# Nanobody mutations against the ATP synthase epsilon chain

The target was the ATP synthase epsilon chain from the PVC group of bacteria, possibly a single domain of it.

Target sequence: MSFQCTIVTPEQQLLDQTVTQAILPAHDGQIGILTSRAPLLVKLGLGKLQIDLAGGKRQTYLVDGGIAQMKDNKLTVLTSAAWAPQDIDAAAARAEYDEALNAKPSDQRGVQDRQRKLNRAKMKQEMAGAK

Starting nanobody, numbered sequentially along the chain: QVQLVESGGGLVQAGGSLRLACIASGRTDSVNMMAWFRQAPGKEREFVAAIVVEVGLTYYGESVKGRFTISRDNAKNTVYLQMNRLKPEDTAVYFCAAAKDVSAPFRSSSFYDFWGQGTQVTVSS

Predicted complex (target, then binder):
Amino acid sequence: MSFQCTIVTPEQQLLDQTVTQAILPAHDGQIGILTSRAPLLVKLGLGKLQIDLAGGKRQTYLVDGGIAQMKDNKLTVLTSAAWAPQDIDAAAARAEYDEALNAKPSDQRGVQDRQRKLNRAKMKQEMAGAK
Amino acid sequence: QVQLVESGGGLVQAGGSLRLACIASGRTDSVNMMAWFRQAPGKEREFVAAIVVEVGLTYYGESVKGRFTISRDNAKNTVYLQMNRLKPEDTAVYFCAAAKDVSAPFRSSSFYDFWGQGTQVTVSS
Repeated sequence: MSFQCTIVTPEQQLLDQTVTQAILPAHDGQIGILTSRAPLLVKLGLGKLQIDLAGGKRQTYLVDGGIAQMKDNKLTVLTSAAWAPQDIDAAAARAEYDEALNAKPSDQRGVQDRQRKLNRAKMKQEMAGAK
Repeated sequence: QVQLVESGGGLVQAGGSLRLACIASGRTDSVNMMAWFRQAPGKEREFVAAIVVEVGLTYYGESVKGRFTISRDNAKNTVYLQMNRLKPEDTAVYFCAAAKDVSAPFRSSSFYDFWGQGTQVTVSS
């Protein structure tokens, strides 16, 4: 049993394919999506989005925030940014980490933003280093 | 059950700026996306910008990216379109739109459930 999954960033549509399962990085943990699931609307955090394609292949993306809606047997993911492992440049991810580490935030929001940037860059490095 | 009222349109010289506002009223707790579209004479309605209400994620049409900014007043059910470096080709009626759902075809006018009456923007050379 399958459902349509669409992933969209501000710049492009990254995916529009039939899938059998998705695991989403909700802001408070992982959530699994299967066909015929009751409608839901959930905020996404920073983390891995995993999909199982109808042909049996598994794909993983790093996503950074957004929202997901499951309705009418369609999963729609709108995210600020998403990366496939093969598109991540490990050296660029390390530079992002170093840049964020050197930031000097002046308030609590800035401290949280810095931590998010550090976490994101580290996840990118991990995904790019995996074979 | 959602009413949208645009304001802020007018005549402006090329290179100038204008800020549109869209005030939503009624059952606004059911709205998950808001957007601006525009329609110039003799042309089809064009996607300008969208915002996902719950998370503030924004999207822009290619012709306005970098010049226009959509934003939301977190207290007042009001969405703004800040238009900078205006060009004569930005001349159009600008419409506010709202949808109950989040959907990948958010650039399509057919996705949106509620519409305002429109406000005219005219950019003179």

All structures and binding effects here are model predictions, and experiments might show something different.

## Design 1: L57K and T58S

Under L57K and T58S, both in CDR2, predicted interaction with the target was strongly disfavoured relative to the starting design. Binder L57 had rested against target L78, T79 and S80, while binder T58 only grazed target P10. The model could not place the variant reliably, so its contacts are unknown. Putting a charged lysine beside a target leucine is the likelier cause, though the two mutations were not separated. Neither was kept.

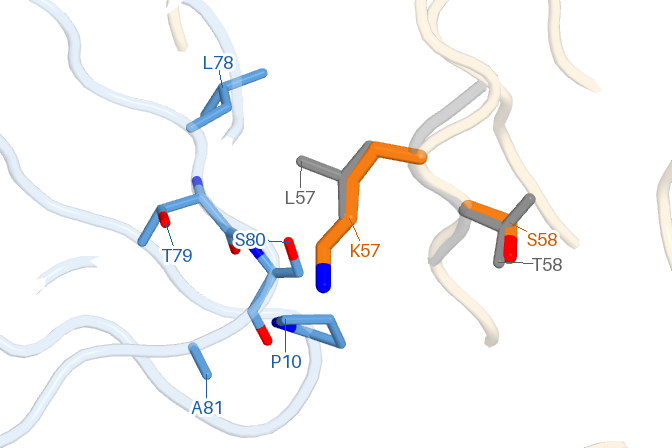
L57K and T58S laid onto the earlier design's pose near target P10, L78, T79, S80 and A81, with old side chains gray, new ones orange and target residues blue. These views use one predicted model apiece and draw its polar contacts as dashes; the text goes by what most predictions agree on, which may be fewer bonds.

## Design 2: P105E

With P105E in CDR3, the binder was predicted to hold the target more firmly than the starting design did. Neither the proline nor the glutamate made lasting contact with the target, so the contacts do not explain the gain. Removing proline's backbone restraint may have let the loop settle differently. P105E was carried forward.

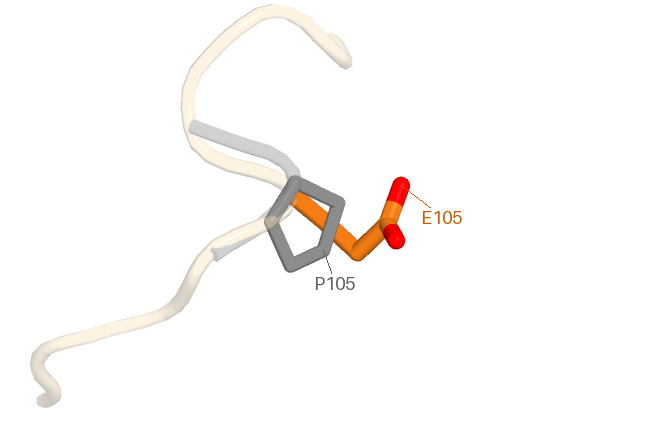
P105E, with no target residue close enough to be drawn.

## Design 3: S108P

Computed scoring of S108P, also in CDR3, placed it below the best design so far. This position stayed clear of the target both before and after, leaving no direct explanation. Proline restricts the backbone and removes an amide hydrogen, which may have disturbed the loop. The binder kept S108.

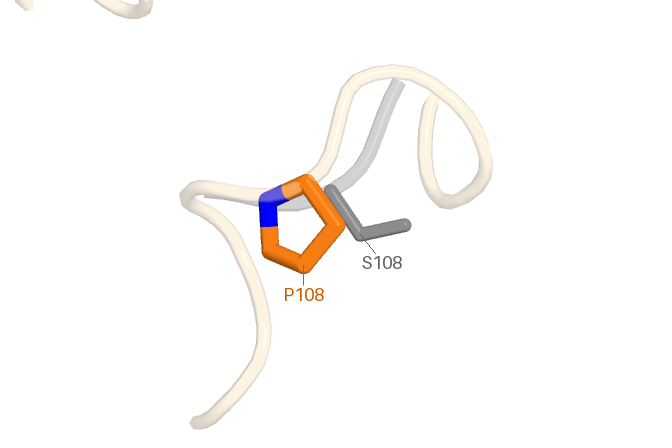
S108P, with no target residue within drawing range.

## Design 4: V102L and F106L

V102L and F106L together likely made the nanobody a tighter binder than the best design so far. In CDR3, V102 had touched target I67, Q69 and L78, with a backbone hydrogen bond to Q69. Leucine preserved all of this and also reached target L41 and T76. Binder F106 had leaned on target V8, whereas L106 found no consistent partner in this design.

Elsewhere, binder V55 gained contact with target I67 and binder D101 gained a hydrogen bond to target Q69, while binder M33 lost target L78. The longer leucine at 102 plausibly covered this largely hydrophobic strand surface better, but neither mutation was tested alone. Both were carried forward.

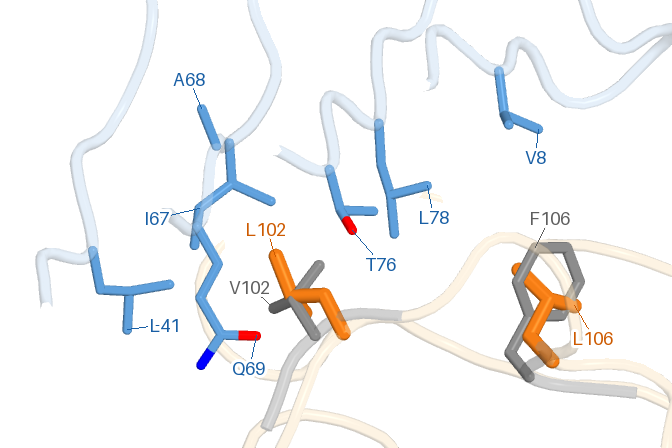
V102L and F106L with target V8, L41, I67, A68, Q69, T76 and L78.

## Design 5: L57T

By the model's reckoning, the L57T variant was a much weaker binder than the best design so far. Threonine touched target P10 and formed a hydrogen bond to target S80, but gave up the leucine's contacts with target L78 and T79. The new polar bond apparently could not make up for a smaller hydrophobic side chain. The mutation was dropped.

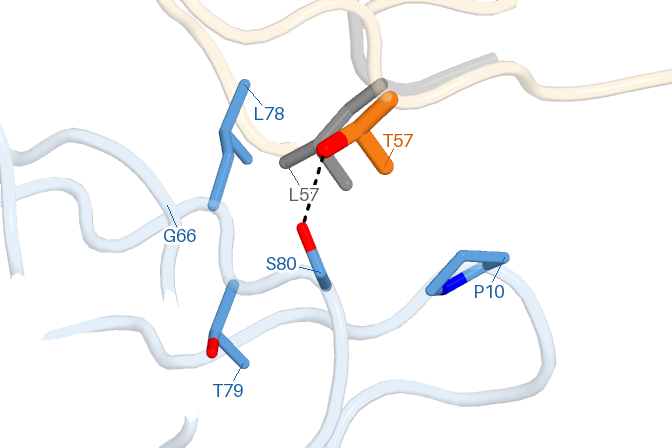
L57T with target P10, G66, L78, T79 and S80.

## Design 6: L57F

The L57F variant lost a great deal of predicted affinity against the best design so far. Phenylalanine retained the leucine's contacts with target L78, T79 and S80 and extended to target G65 and G66. Touching more of the target therefore did not mean a better fit. A rigid, flat ring may have been the wrong shape for a site that accommodated a branched aliphatic side chain. L57 stayed.

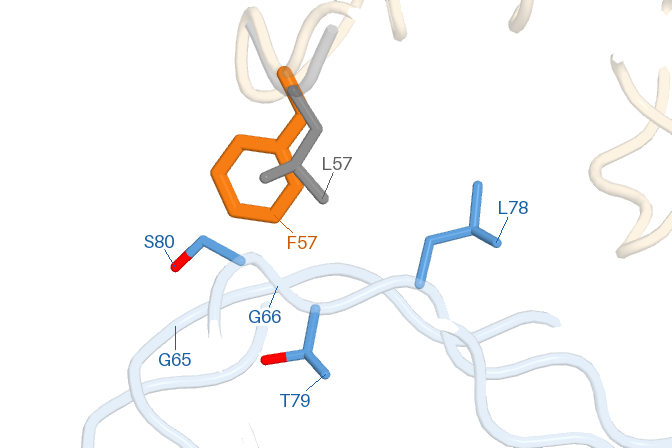
L57F with target G65, G66, L78, T79 and S80.

## Design 7: L57R and L102M

Under L57R and L102M, modelled interaction was heavily disfavoured compared with the best design so far. Binder L57 had covered target L78 to S80, and binder L102 had sat among target L41, I67, Q69, T76 and L78. No dependable binding arrangement emerged for the variant. Arginine echoed the earlier lysine in bringing positive charge to position 57, but the more flexible methionine may also have contributed. Both were discarded.

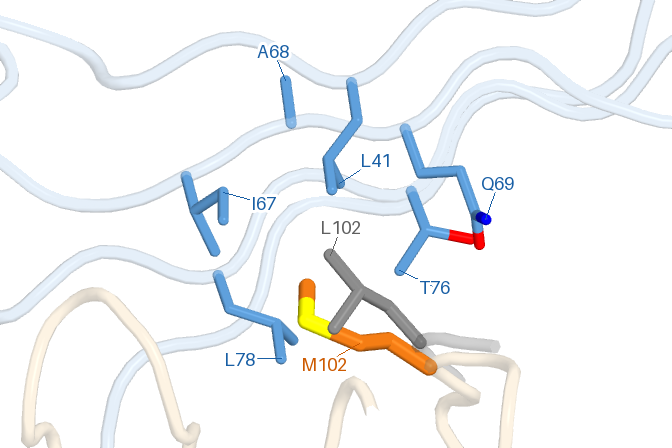
L102M laid onto the earlier design's pose, with target L41, I67, A68, Q69, T76 and L78.

## Design 8: V55D

With V55D in CDR2, the binder was expected to hold the target far less firmly than the best design so far. Valine had lain against target K43, G66 and I67. Aspartate stayed beside G66 and I67 but lost K43, forming no salt bridge despite the opposite charges. It probably paid the cost of shedding water next to an isoleucine with little in return. V55 was retained.

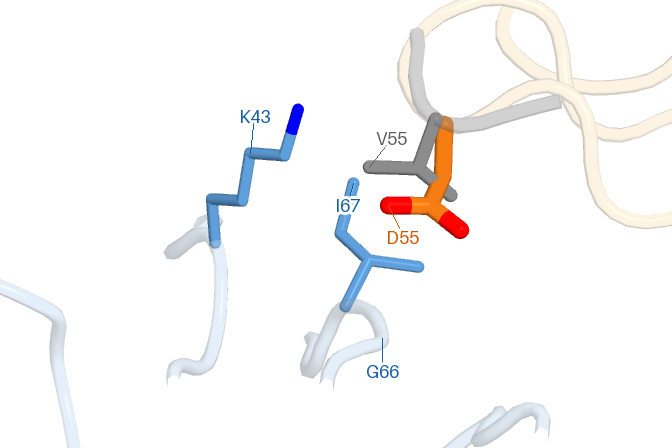
V55D with target K43, G66 and I67.

## Design 9: L57Y and Y59A

Computed scoring put L57Y with Y59A far below the best design so far. Tyrosine at 57 hydrogen-bonded to the backbone of target T9 and touched T9, P10, L78 and T79, but no longer S80. Binder Y59, also in CDR2, had rested on target P10, which alanine only brushed. Binder A104 picked up target V8.

In effect the aromatic ring moved from 59 to 57, and the added contacts did not compensate. Either mutation could have been responsible, and neither was kept.

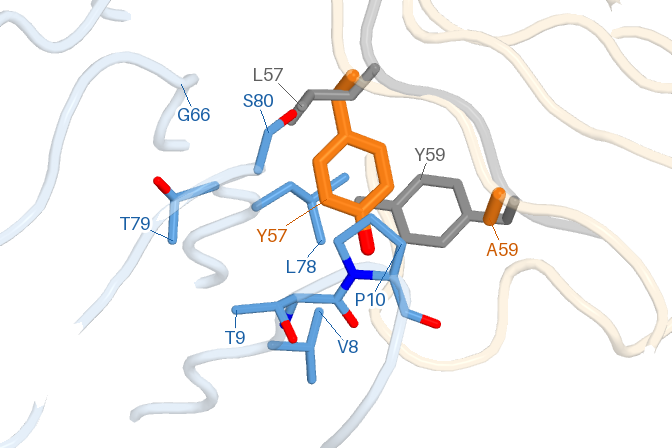
L57Y and Y59A with target V8, T9, P10, G66, L78, T79 and S80.

## Design 10: E54F and Y59K

E54F and Y59K likely made the nanobody a far looser binder than the best design so far. In CDR2, E54 had formed a salt bridge with target K43 and touched target I67, while Y59 lay on target P10. The model gave no trustworthy placement for the variant. Phenylalanine cannot form that salt bridge and lysine has no ring to lay against a proline, so both losses may have mattered. The pair was dropped.

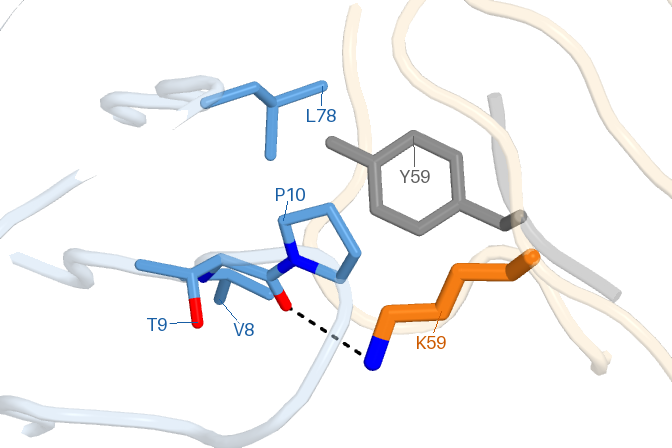
Y59K with target V8, T9, P10 and L78.

## Design 11: Y59D and R107S

By the model's estimate, the variant with Y59D and R107S was a much weaker binder than the best design so far. Binder Y59 had been the main partner of target P10, with R107 in CDR3 only skimming it. The variant's position on the target was too uncertain to read contacts from. A short, charged aspartate seems a poor match for proline's nonpolar ring, although R107S was not tested separately. Both were set aside.

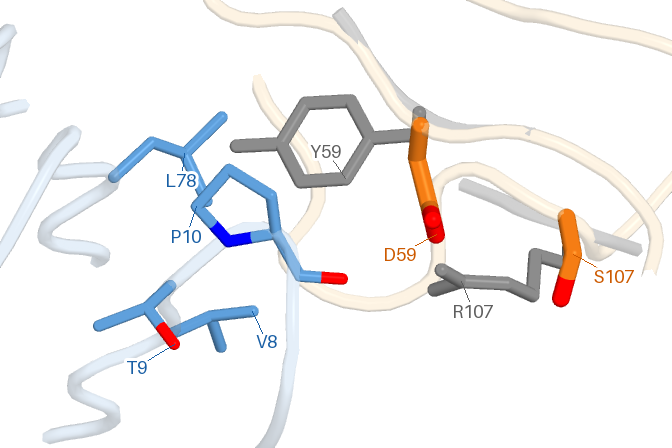
Y59D and R107S laid onto the earlier design's pose, with target V8, T9, P10 and L78.

## Design 12: Y59V

The Y59V variant fell sharply in predicted affinity from the best design so far. Valine still touched target P10, yet over in CDR3, binder D101 lost its hydrogen bond and its packing with target Q69. This single mutation suggests that hydrophobicity at 59 was not enough. The broad aromatic face may have steadied the whole binder on the target. Y59 remained.

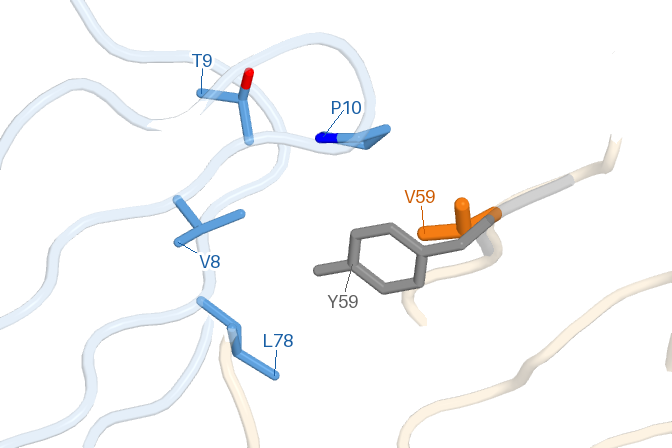
Y59V with target V8, T9, P10 and L78.

## Design 13: V52G and Y59S

Under V52G and Y59S, predicted interaction was strongly disfavoured relative to the best design so far. In CDR2, V52 had touched target I67 and Y59 had touched target P10. With both trimmed back, the model found no convincing way to seat the binder. The result agreed with the other removals of the ring at 59, so it says little about V52 on its own. Neither mutation was carried forward.

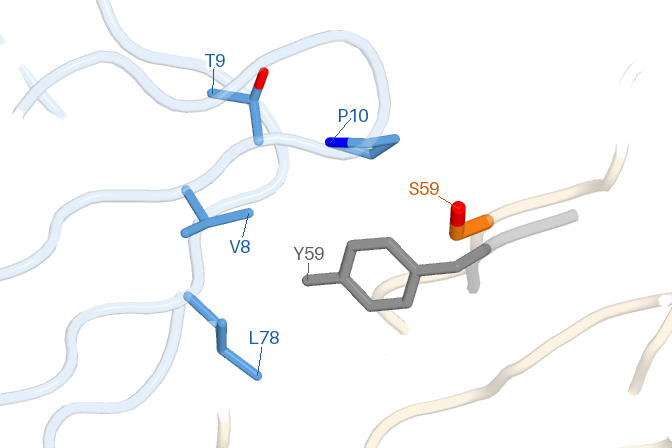
Y59S with target V8, T9, P10 and L78.

## Design 14: N32S and E54Y

With N32S and E54Y, the modelled binder held the target much less firmly than the best design so far. Position 32 in CDR1 made only glancing contact with target L41 as either residue. Tyrosine at 54 lost the salt bridge to target K43, which it now just grazed, along with the contact with target I67. Binder M33 regained target L78, while binder D101 drew away from target Q69.

The broken charge pair is the most evident explanation, though N32S cannot be excluded. Both were dropped.

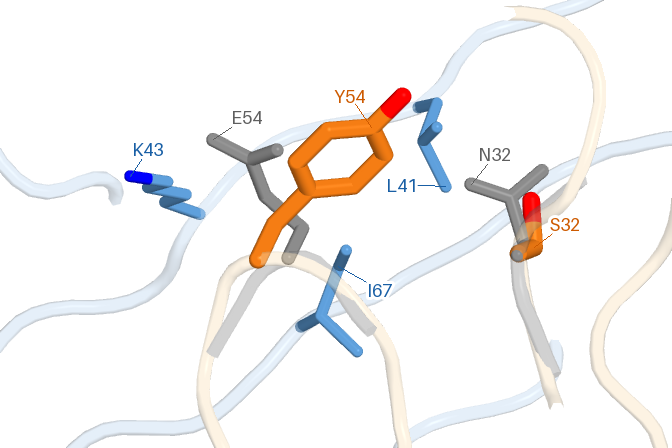
E54Y and N32S with target L41, K43 and I67.

## Design 15: V55M

Computed scoring of V55M placed it below the best design so far. Like aspartate, methionine kept target G66 and I67 but lost target K43. Its penalty was smaller than aspartate's, consistent with a preference for nonpolar side chains here. The compact valine apparently fitted better than either, and it was kept.

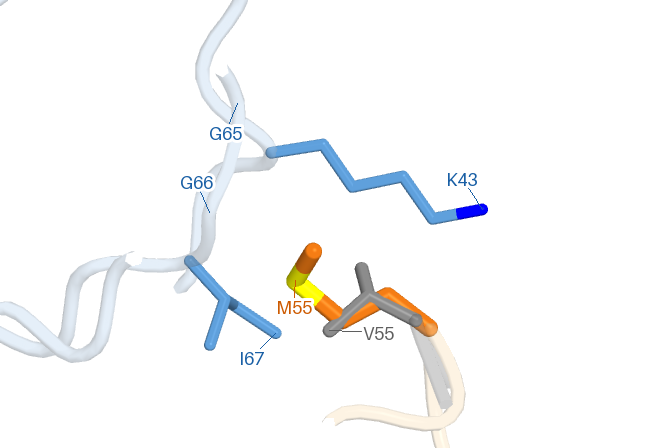
V55M with target K43, G65, G66 and I67.

## Design 16: L57I and Y59F

L57I and Y59F likely made the nanobody a tighter binder than the best design so far. Isoleucine retained target T79 and S80 and exchanged target L78 for P10. Phenylalanine stayed on target P10 and added T9.

Both mutations preserved the character of their positions, a leucine-sized aliphatic side chain at 57 and a ring at 59. Together they may have enclosed the target proline more snugly, though the credit cannot be divided between them. Both were carried forward.

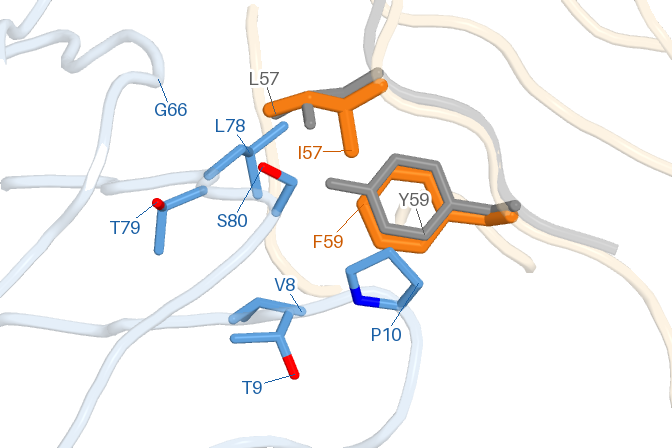
L57I and Y59F with target V8, T9, P10, G66, L78, T79 and S80.

## Design 17: E54G and F59Y

By the model's reckoning, the variant with E54G and F59Y was a weaker binder than the best design so far. Glycine gave up the salt bridge with target K43 and the contact with target I67. The restored tyrosine touched target P10 but not T9. Either change could account for the decline. It was milder than in the designs with an aromatic residue at 54, but those had different accompanying mutations. E54 and F59 stayed.

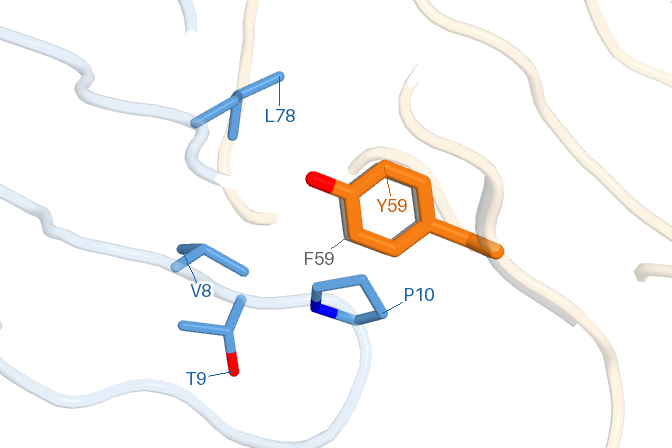
F59Y with target V8, T9, P10 and L78.

## Design 18: K100N and L102W

The variant with K100N and L102W, both in CDR3, lost much of the predicted affinity of the best design so far. Position 100 did not engage the target as either residue. Tryptophan at 102 still touched target L41, I67, Q69 and L78, but lost A68, T76 and the backbone hydrogen bond to Q69. Neighbouring binder D101 also lost its packing against target Q69 and K71.

The bulky indole may have pushed the loop off the target's strands, although an indirect effect of K100N remains possible. Neither was kept.

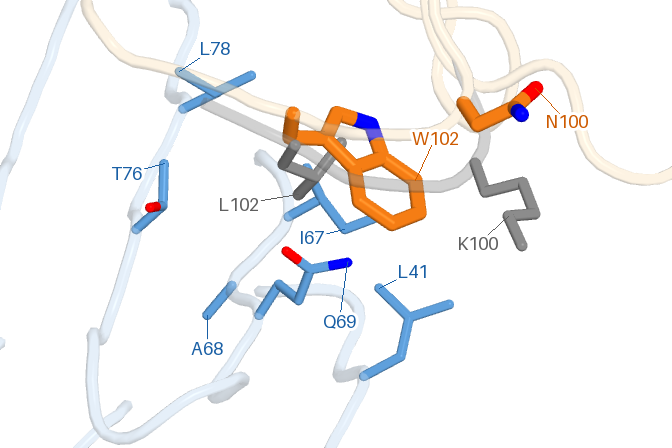
L102W and K100N with target L41, I67, A68, Q69, T76 and L78.

## The final design

The best overall was design 16, carrying L57I, Y59F, V102L, P105E and F106L. It was predicted to bind far better than the starting nanobody, and its interface was modelled with confidence.

Final sequence: QVQLVESGGGLVQAGGSLRLACIASGRTDSVNMMAWFRQAPGKEREFVAAIVVEVGITFYGESVKGRFTISRDNAKNTVYLQMNRLKPEDTAVYFCAAAKDLSAELRSSSFYDFWGQGTQVTVSS

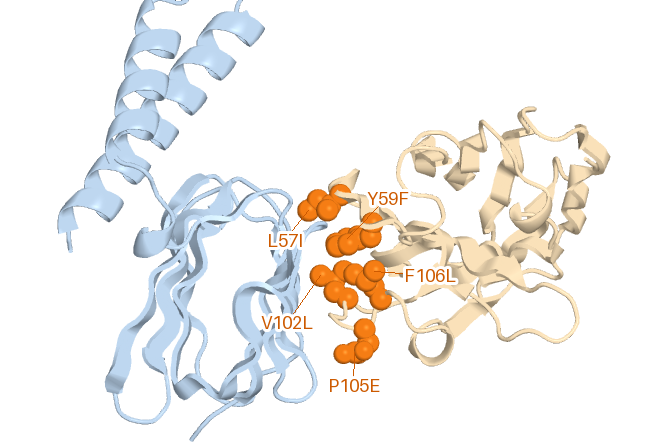
The whole final complex, with the target pale blue, the binder pale orange and the side chains that differ from the start as orange spheres.

## What this target wants from a binder

In CDR2, the predictions favour a leucine-sized aliphatic side chain at 57 and an aromatic ring at 59, with I57 and F59 the best pair tried against target T9, P10, T79 and S80. They also favour a compact, nonpolar V55 against target K43, G66 and I67, and E54 paired with target K43, although E54 was never mutated alone.

In CDR3, the predictions favour leucine at 102, lying among target L41, I67, A68, Q69, T76 and L78 with its backbone hydrogen-bonded to Q69. The final model also had binder D101 bonded to target Q69 and K71, binder A104 against target T6, binder L106 against target L78, and a salt bridge from framework K65 to target E11. None of these was tested in isolation. Away from the contact surface, the predictions preferred glutamate to proline at 105 and serine to proline at 108.

The clearest things to avoid, by these predictions, are threonine or phenylalanine at 57, valine at 59, and aspartate or methionine at 55. Paired mutations also argue against positive charge or tyrosine at 57, any other loss of the ring at 59, removal of the acid at 54, and tryptophan at 102. Extra contacts or a new hydrogen bond did not rescue side chains whose size or shape appeared to suit the site poorly.